# Varying a nanobody against the small subunit of nitrite reductase

The target is the nitrite reductase (NADH) small subunit from Pseudomonadota.

Target sequence: MSQSTTQRVESLTNTDAWQAVCEQRDLVSNSGVVVWHDGAQVALFYLPGVHGKTLYAVDNHDPQSGANVIGRGLVGSLKGDLVVASPIYKQHFRLEDGSCLEYPQQRLRVWPVRLNGGVVEVGVA

Starting nanobody, numbered sequentially along the chain: QLQLVESGGGLVQAGGSMRLSCAASRNVAGDQVGWHRQAPGKQRELVAKIGKSLIYYADSVKGRFTISRDNTKNTVYLQMNSLKVEDTAVYYCAAFIQADGEVYWGQGTQVTVSS

This is the structural model for those sequences.
């Protein structure tokens, strides 16, 4: 039985709280797929071999370069954190909360994301 | 580069129907193409979107509007039925081209629903 986020459903769900953006089969393992959602480009990272959370959603916009490139970044693990490296300036953003390892003033928005019956849904950031 | 040209707008009475077309200058079959609208004094809002696998409708138009795609003509359609005065707006076609990482917009077409 699928369940939404850890929050109460009625407090997080309104008419547009969760939007279908693609199907699970559209995702690429260990890489980013970018969708346009709620006026933003959102990079979806599908990591099926990782225990626990396997799907992450972060801004595609790189705050340092200004380019929409995060979805093309290399995913890896640094100091126990799952990260994506910007393809431009190589700074690392934590996929869990969007924080940057090298520059504390940089952060990607993170978006609620879930699989619901083979459909990828993204919520409100 | 991608060009989007909207057509089919105009004046229609409430309860009527109208079909909008968005002609793309090249193939957009695997990309997200959608219709947005902006009423006077309001923010632009997503109305309907057709992607590779999925179709989305805003709640305000569900059951009345239908988005469809003809990939042989590189054209996306918005069939609007049971039109209301509240549907009056400039309607914009938009495409997110995943390979480019870019959103492209048309110039818009006016839809006016008179009571």
């Amino acid at each position: 039985m699928s369940q939404s986020t850890t929050q109460r459903v009625e407090s997080l769900t309104n008419t547009d709280a969760w939007q279908a953006v693609c199907e699970q089969r559209d995702l690429v393992s260990n890489s980013g797929v970018v969708v346009w959602h709620d006026g933003a480009q959102v990079a979806l990272f599908y990591l099926p071999g990782v225990h626990g959370k396997t799907l992450y959603a972060v801004d595609n916009h790189d705050p340092q370069s200004g380019a929409n490139v995060i979805g093309r970044g290399l995913v890896g693990s640094l100091k126990g954190d799952l990260v994506v490296a910007s393809p431009i300036y190589k700074q690392h953003f934590r996929l869990e909360d969007g924080s940057c390892l090298e520059y504390p003033q940089q952060r990607l928005r993170v978006w609620p994301v879930r699989l619901n019956g083979g459909v990828v849904e993204v919520g409100v950031a | 580069q991608l060009q989007l040209v909207e057509s089919g707008g105009g004046l229609v009475q409430a309860g009527g129907s109208m079909r909008l077309s968005c002609a793309a200058s090249r193939n957009v079959a695997g990309d997200q193409v959608g219709w947005h609208r902006q009423a006077p004094g309001k923010q632009r809002e997503l109305v309907a979107k057709i992607g590779k696998s999925l179709i989305y409708y805003a709640d305000s138009v569900k059951g009345r509007f239908t988005i469809s795609r003809d990939n042989t003509k590189n054209t996306v359609y918005l069939q609007m039925n049971s039109l209301k005065v509240e549907d009056t707006a400039v309607y914009y076609c938009a495409a997110f081209i995943q390979a480019d990482g870019e959103v492209y917009w048309g110039q818009g077409t006016q839809v006016t629903v008179s009571s």

All structures and outcomes here come from computation, and none from measurement.

## 1. Position 49

What does Lys49→Leu in the nanobody's CDR2 do? Predicted affinity decreases, and the starting design remains the baseline. Lysine donates a hydrogen bond to the backbone of target Trp36, which a leucine side chain cannot do. That loss is a plausible cause, though the candidate cannot be placed reliably on the target.

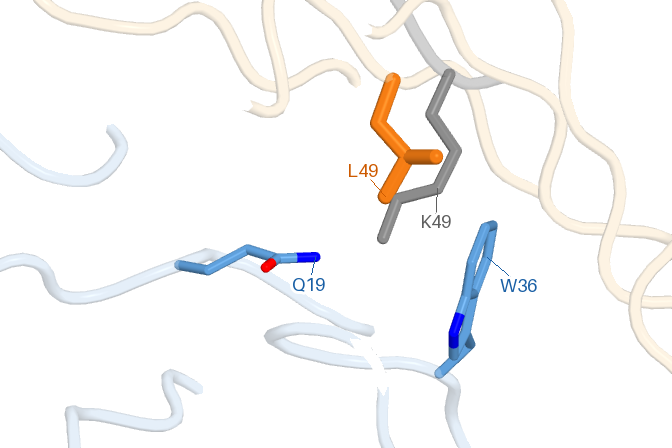
Lys49→Leu with target Gln19 and Trp36, showing the old side chain in gray, the new one in orange and target residues in blue. Only one of the repeated predictions is pictured each time, with dashes for its possible hydrogen bonds; the description keeps to bonds found in a majority of the models.

## 2. Positions 32, 96 and 103

How does Gln32→Phe in CDR1 fare alongside Phe96→Met and Val103→Tyr in CDR3? The calculation strongly disfavors the trio. All three original residues touch target Trp36, Gln32 by a hydrogen bond to its backbone and the others by packing. No dependable structure emerges, and the blame cannot be divided.

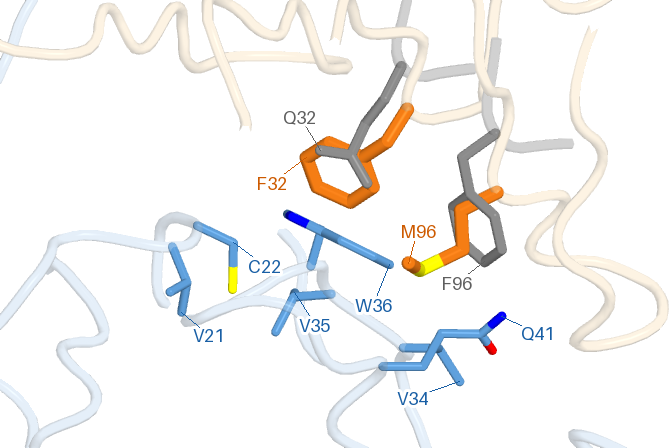
Phe96→Met and Gln32→Phe with target Val34, Val35, Trp36 and Gln41.

## 3. Position 103

What about Val103→Ala alone? This is a far poorer predicted binder. Valine rests against target Trp36, and removing two methyl groups probably leaves that large residue less well covered. The candidate's own binding geometry is uncertain.

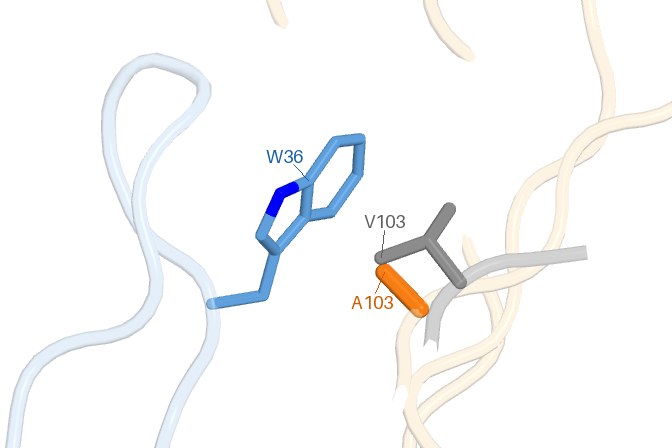
Val103→Ala with target Trp36.

## 4. Position 96

What follows from adding a hydroxyl through Phe96→Tyr? Predicted affinity decreases sharply. Phenylalanine lies against the target's strand residues Val34, Val35, Trp36 and Gln41. Tyrosine yields no trustworthy placement, but this largely nonpolar patch may offer its hydroxyl neither room nor a partner.

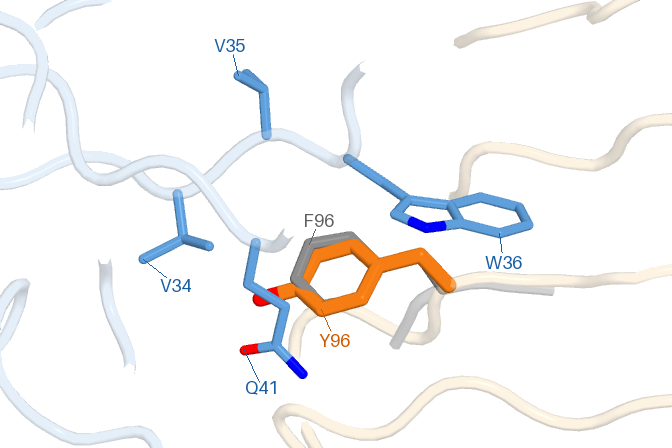
Phe96→Tyr with target Val34, Val35, Trp36 and Gln41.

## 5. Position 32

How does the calculation treat Gln32→Pro? It is heavily disfavored, and the complex is left unresolved. Proline cannot reproduce glutamine's hydrogen bond to the backbone of target Trp36, and its ring may also distort CDR1.

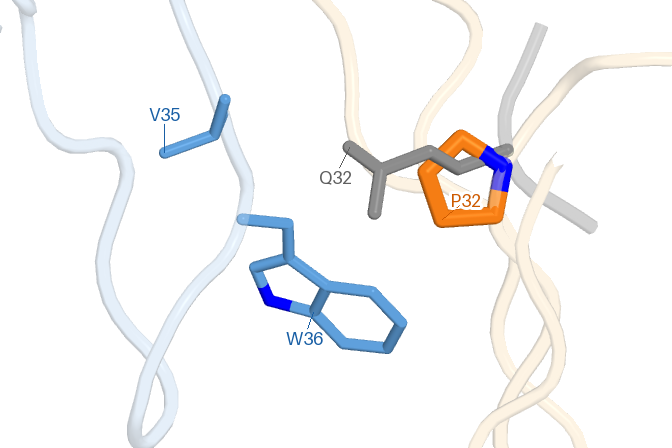
Gln32→Pro with target Val35 and Trp36.

## 6. Position 54

Which way does Leu54→Val in CDR2 move the prediction? Predicted affinity increases, making this the new baseline. Leucine touches the target strand from Ala20 through Glu23, and valine keeps all but Glu23. The nanobody shifts, bringing its Gln32 against target Val35, so the shorter side chain may allow a better overall fit.

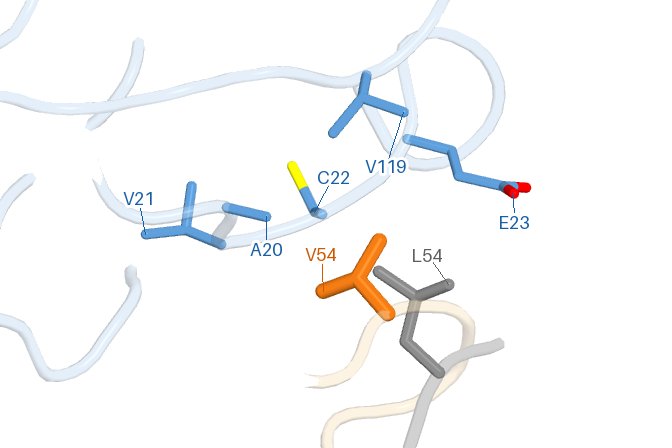
Leu54→Val with target Ala20, Val21, Cys22 and Glu23.

## 7. Positions 52, 54, 56 and 57

What if CDR2 takes Lys52→Glu, Val54→Ile, Tyr56→Leu and Tyr57→Asp together? The result is a much poorer predicted binder with no reliable orientation. In the baseline, Val54 and Tyr56 cover the target strand from Gln19 to Cys22, while Lys52 and Tyr57 graze target Asp26 and Gln7. Glutamate near Asp26 could be repelled, but altered packing is just as possible a cause.

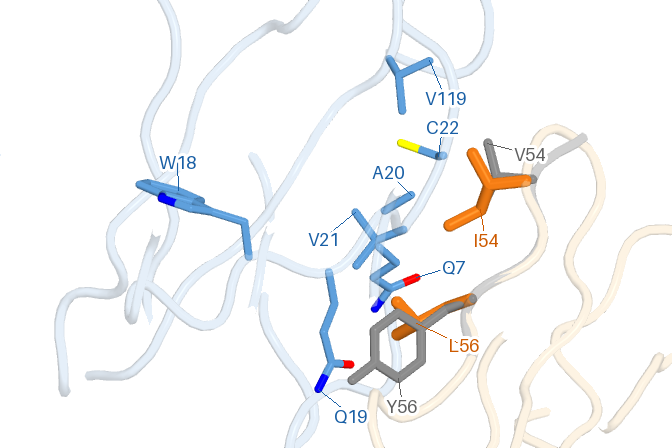
Val54→Ile and Tyr56→Leu, laid onto the earlier design's pose, with target Gln19, Ala20, Val21 and Cys22.

## 8. Positions 53, 54, 57 and 101

Where do Ser53→Gly, Val54→Leu, Tyr57→Glu and, in CDR3, Gly101→Glu lead? Predicted affinity decreases greatly. Glycine lacks the hydroxyl with which Ser53 bonds to target Asp26, and leucine undoes the earlier gain. Glutamate also replaces a glycine whose backbone bonds to target Gln41. Without a credible model of the complex, each remains only a suspect.

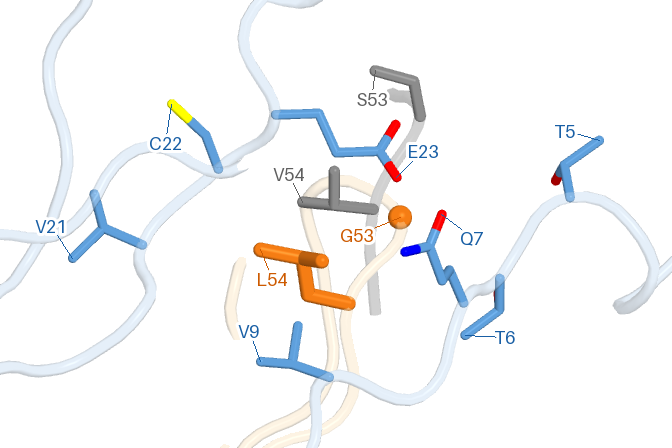
Val54→Leu and Ser53→Gly with target Gln7, Val21, Cys22 and Glu23.

## 9. Position 102

What is the effect of Glu102→Val in CDR3? Predicted affinity is essentially unchanged, and the baseline keeps glutamate. Although the nanobody repositions, either residue only brushes target Gln41, suggesting that this side chain contributes little.

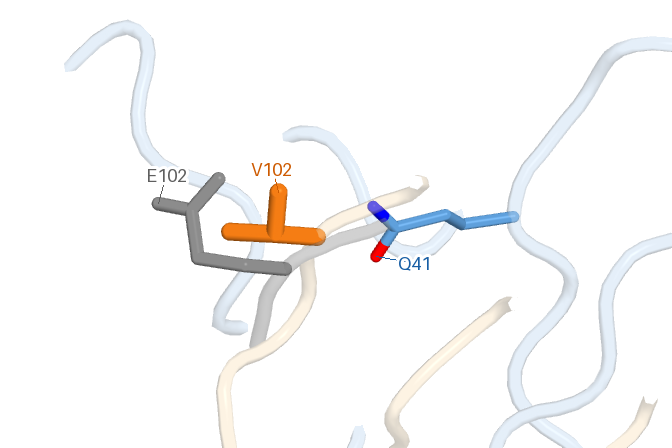
Glu102→Val with target Gln41.

## 10. Position 101

And Gly101→Pro next door? The calculation favors it, and it joins the baseline. Proline preserves the backbone hydrogen bond to target Gln41 and adds packing against that residue. As the complex adjusts, binder Gln98 gains a hydrogen bond to the backbone of target Val34. The added contacts, or a stiffer loop, could account for the gain.

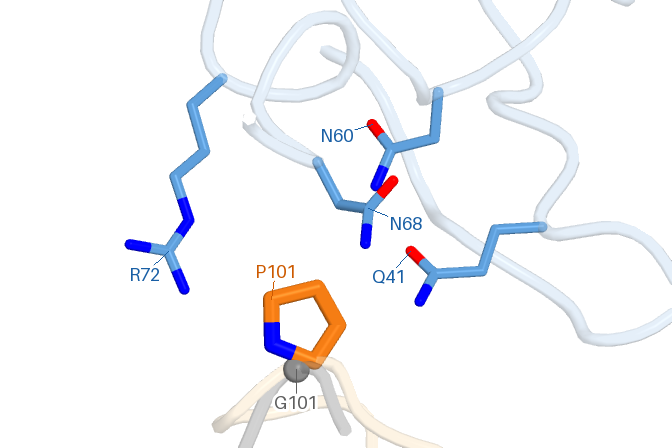
Gly101→Pro with target Gln41, Asn60, Asn68 and Arg72.

## 11. Positions 56, 98, 100 and 101

How do Tyr56→Phe, Gln98→Tyr, Asp100→Ser and Pro101→Gly combine? They make a far poorer predicted binder. Phe56 still meets target Gln19, but the binder loses position 98's bond to target Val34, proline's packing against target Gln41 and position 100's faint contact with target Arg72. The altered pose also puts binder Asp59 near target Asp16, so repulsion may compound these losses.

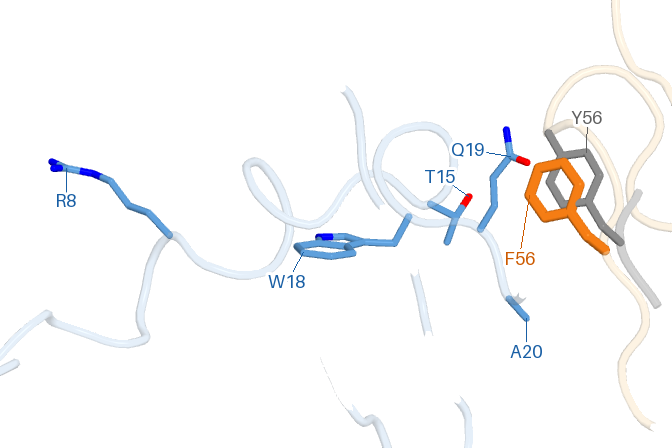
Tyr56→Phe with target Trp18, Gln19 and Ala20.

## 12. Position 49

What happens with an aromatic ring, Lys49→Phe? Predicted affinity decreases. The nanobody moves and the ring settles against target Gln19, but the hydrogen bond to the backbone of target Trp36 is gone. Together with the leucine result, this suggests that nonpolar bulk cannot replace lysine's donor group.

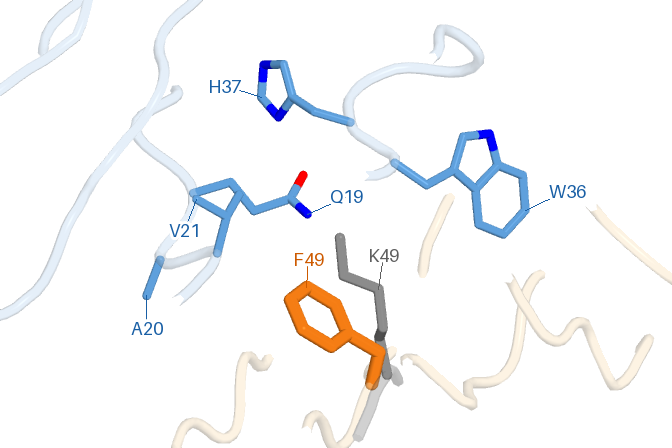
Lys49→Phe with target Gln19, Trp36 and His37.

## 13. Position 56

What does Tyr56→Asn produce? It gives a better predicted binder and is carried forward. Tyrosine leans on target Gln19, whereas asparagine touches both Gln19 and Ala20 and forms a hydrogen bond with the Ala20 backbone. A short amide appears well matched to the exposed main chain of this strand.

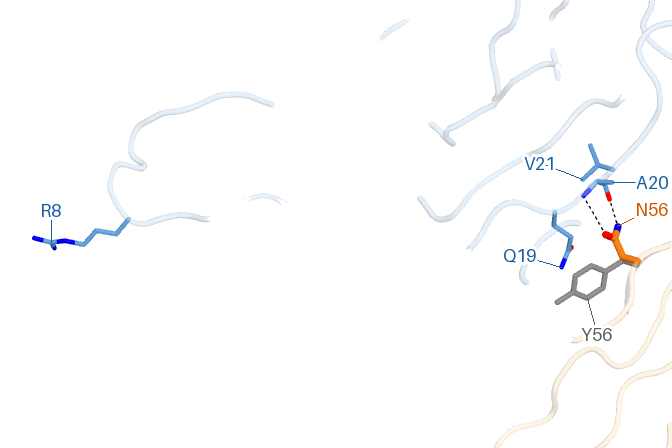
Tyr56→Asn with target Gln19, Ala20 and Val21.

## 14. Positions 49, 96 and 103

How does a candidate with Lys49→Leu, Phe96→Trp and Val103→Tyr compare? It is strongly disfavored by the calculation, with no convincing bound arrangement. Leucine forfeits the hydrogen bonds that Lys49 now makes to target Gln19 and Trp36. The larger rings at binder positions 96 and 103 may also crowd target Trp36, though their effects are not separated here.

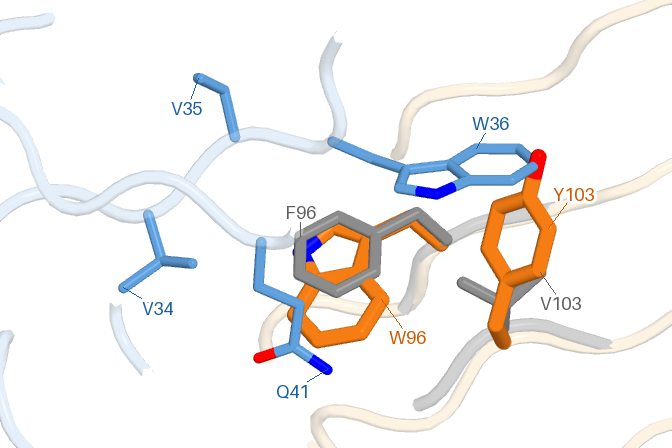
Phe96→Trp and Val103→Tyr, laid onto the earlier design's pose, with target Val34, Val35, Trp36 and Gln41.

## 15. Positions 52, 57, 98 and 101

What comes of Lys52→Arg, Tyr57→Trp, Gln98→Arg and Pro101→Gly? Predicted affinity increases, and all four enter the baseline.

In a shifted pose, CDR2 engages the target's N-terminal stretch. Where Tyr57 has no lasting contact, Trp57 lies against target Glu10 and pairs its backbone with target Ser11 and Thr13. The backbones of binder Arg52 and Ser53 bond to target Arg8 and Val9, respectively. Binder Lys49 trades its bond to target Gln19 for packing against Trp36.

In CDR3, Arg98 bonds to the backbone of target Val34, which Gln98 by now only skims. Gly101 exchanges proline's packing for backbone bonds to target Gln41 and Asn68. No single substitution can claim the gain.

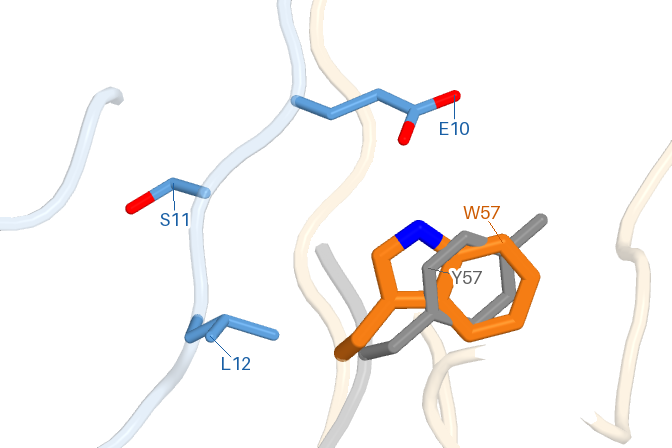
Tyr57→Trp, with the old binder laid onto the new pose, beside target Glu10, Ser11 and Leu12.

## 16. Position 56

In this setting, what does Asn56→Tyr do? Predicted affinity decreases steeply. Tyrosine returns to target Gln19 and gives up the bond to the Ala20 backbone. The nanobody also shifts, its Ser53 and Val54 losing contacts with target Val9 and its Lys49 no longer packing against Trp36. Asparagine is thus preferred to tyrosine in two backgrounds, probably for its hydrogen bond.

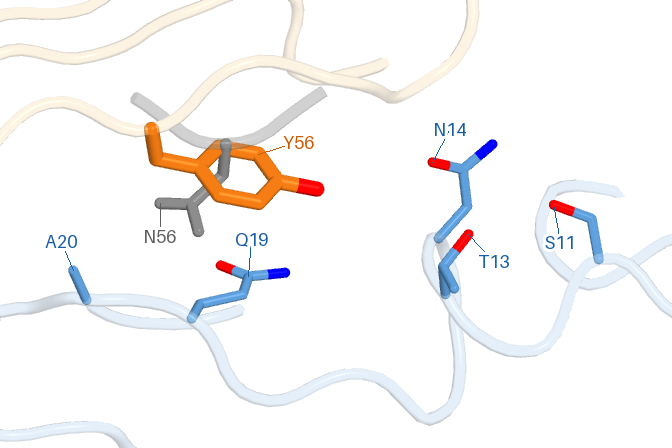
Asn56→Tyr with target Asn14, Gln19 and Ala20.

## 17. Position 96

What if Phe96→Asp introduces a charge? The candidate is a far poorer predicted binder, and its placement is uncertain. Aspartate is too small to span the ring's contacts with target Val34, Val35, Trp36 and Gln41, and burying a carboxylate there is likely to be costly.

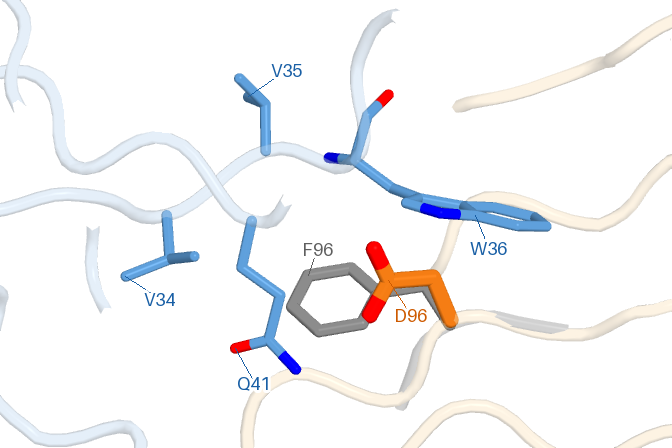
Phe96→Asp, laid onto the earlier design's pose, with target Val34, Val35, Trp36 and Gln41.

## 18. Positions 55, 57 and 101

How do Ile55→Lys, Trp57→Tyr and Gly101→Ala fare together? The calculation favors them, and the candidate becomes the baseline. Ile55 and Trp57 hold the target's N-terminal stretch, whereas their replacements make no persistent contact. Ala101 keeps the backbone bond to target Gln41 but not the one to Asn68.

In the new pose, binder Arg52 forms a salt bridge with target Glu23, and binder Gln32 packs against target Val35. These may compensate, but with so much lost, the contacts do not fully explain the result.

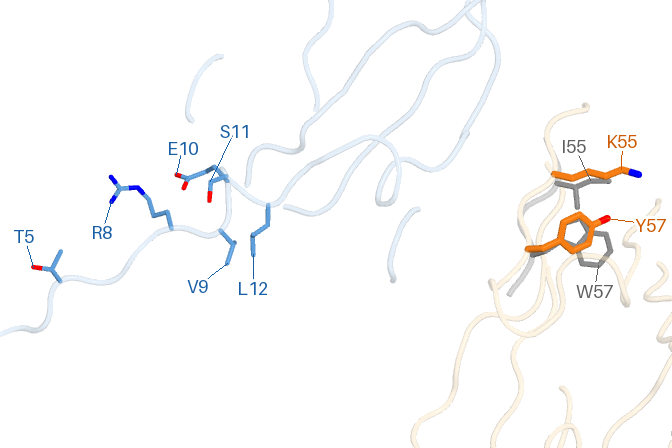
Trp57→Tyr and Ile55→Lys with target Arg8, Val9, Glu10 and Ser11.

## 19. Position 101

Which way does Ala101→Glu go? Predicted affinity decreases greatly, so alanine stays. Glutamate retains the backbone bond to target Gln41 and even adds a salt bridge with target Arg72, so the contacts alone do not account for the drop. Perhaps stripping water from the carboxylate costs more than the bridge returns.

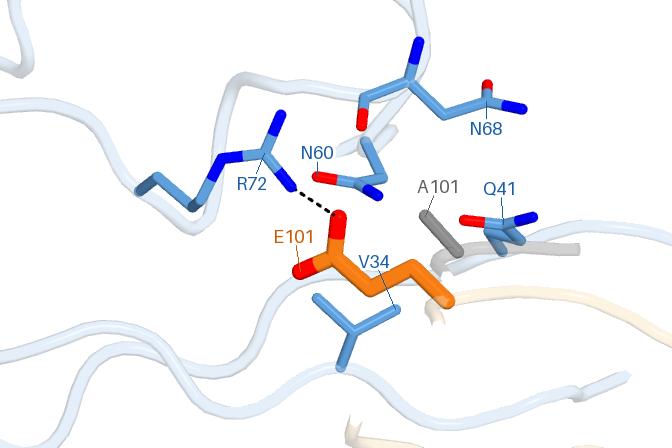
Ala101→Glu with target Gln41, Asn68 and Arg72.

## What the predictions favor

The best design is candidate 18, a far better predicted binder than the start. It carries Lys52→Arg, Leu54→Val, Ile55→Lys, Tyr56→Asn, Gln98→Arg and Gly101→Ala.

Its sequence: QLQLVESGGGLVQAGGSMRLSCAASRNVAGDQVGWHRQAPGKQRELVAKIGRSVKNYADSVKGRFTISRDNTKNTVYLQMNSLKVEDTAVYYCAAFIRADAEVYWGQGTQVTVSS

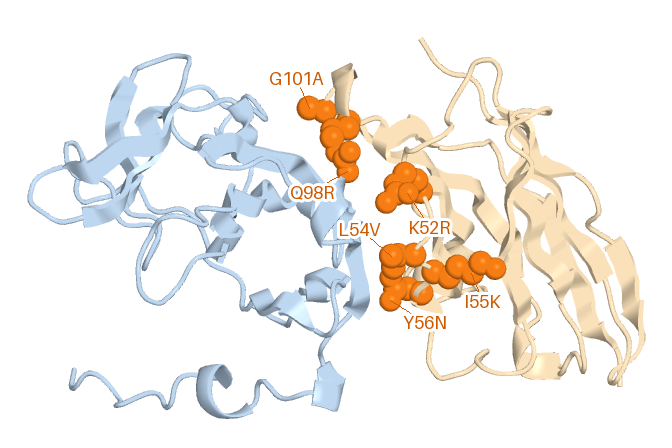
The whole final complex, with the target in pale blue, the binder in pale orange and side chains that differ from the start as orange spheres.

The confidently modelled interface centers on target Trp36. Binder His36, Ala94, Phe96, Val103 and Trp105 pack around it, while Gln32 and Lys49 bond to its backbone. The predictions favor keeping those two polar donors, along with phenylalanine at 96 and valine at 103.

Along the target strand from Ala20 to Cys22, they favor compact binder side chains: valine at 54 for packing and asparagine at 56 for a bond to the main chain. Binder Arg52 pairs with target Glu23 and Asp26, and Arg98 reaches the backbone of target Val34, although neither arginine is tested alone. Binder position 101, beside target Gln41, accommodates small, uncharged residues.

The predictions argue against nonpolar replacements at binder position 49, proline at 32, a hydroxyl or an acid at 96, trimming Val103, tyrosine at 56 and glutamate at 101. Above all, they favor preserving the close fit around target Trp36 and the hydrogen bonds to the target's backbone.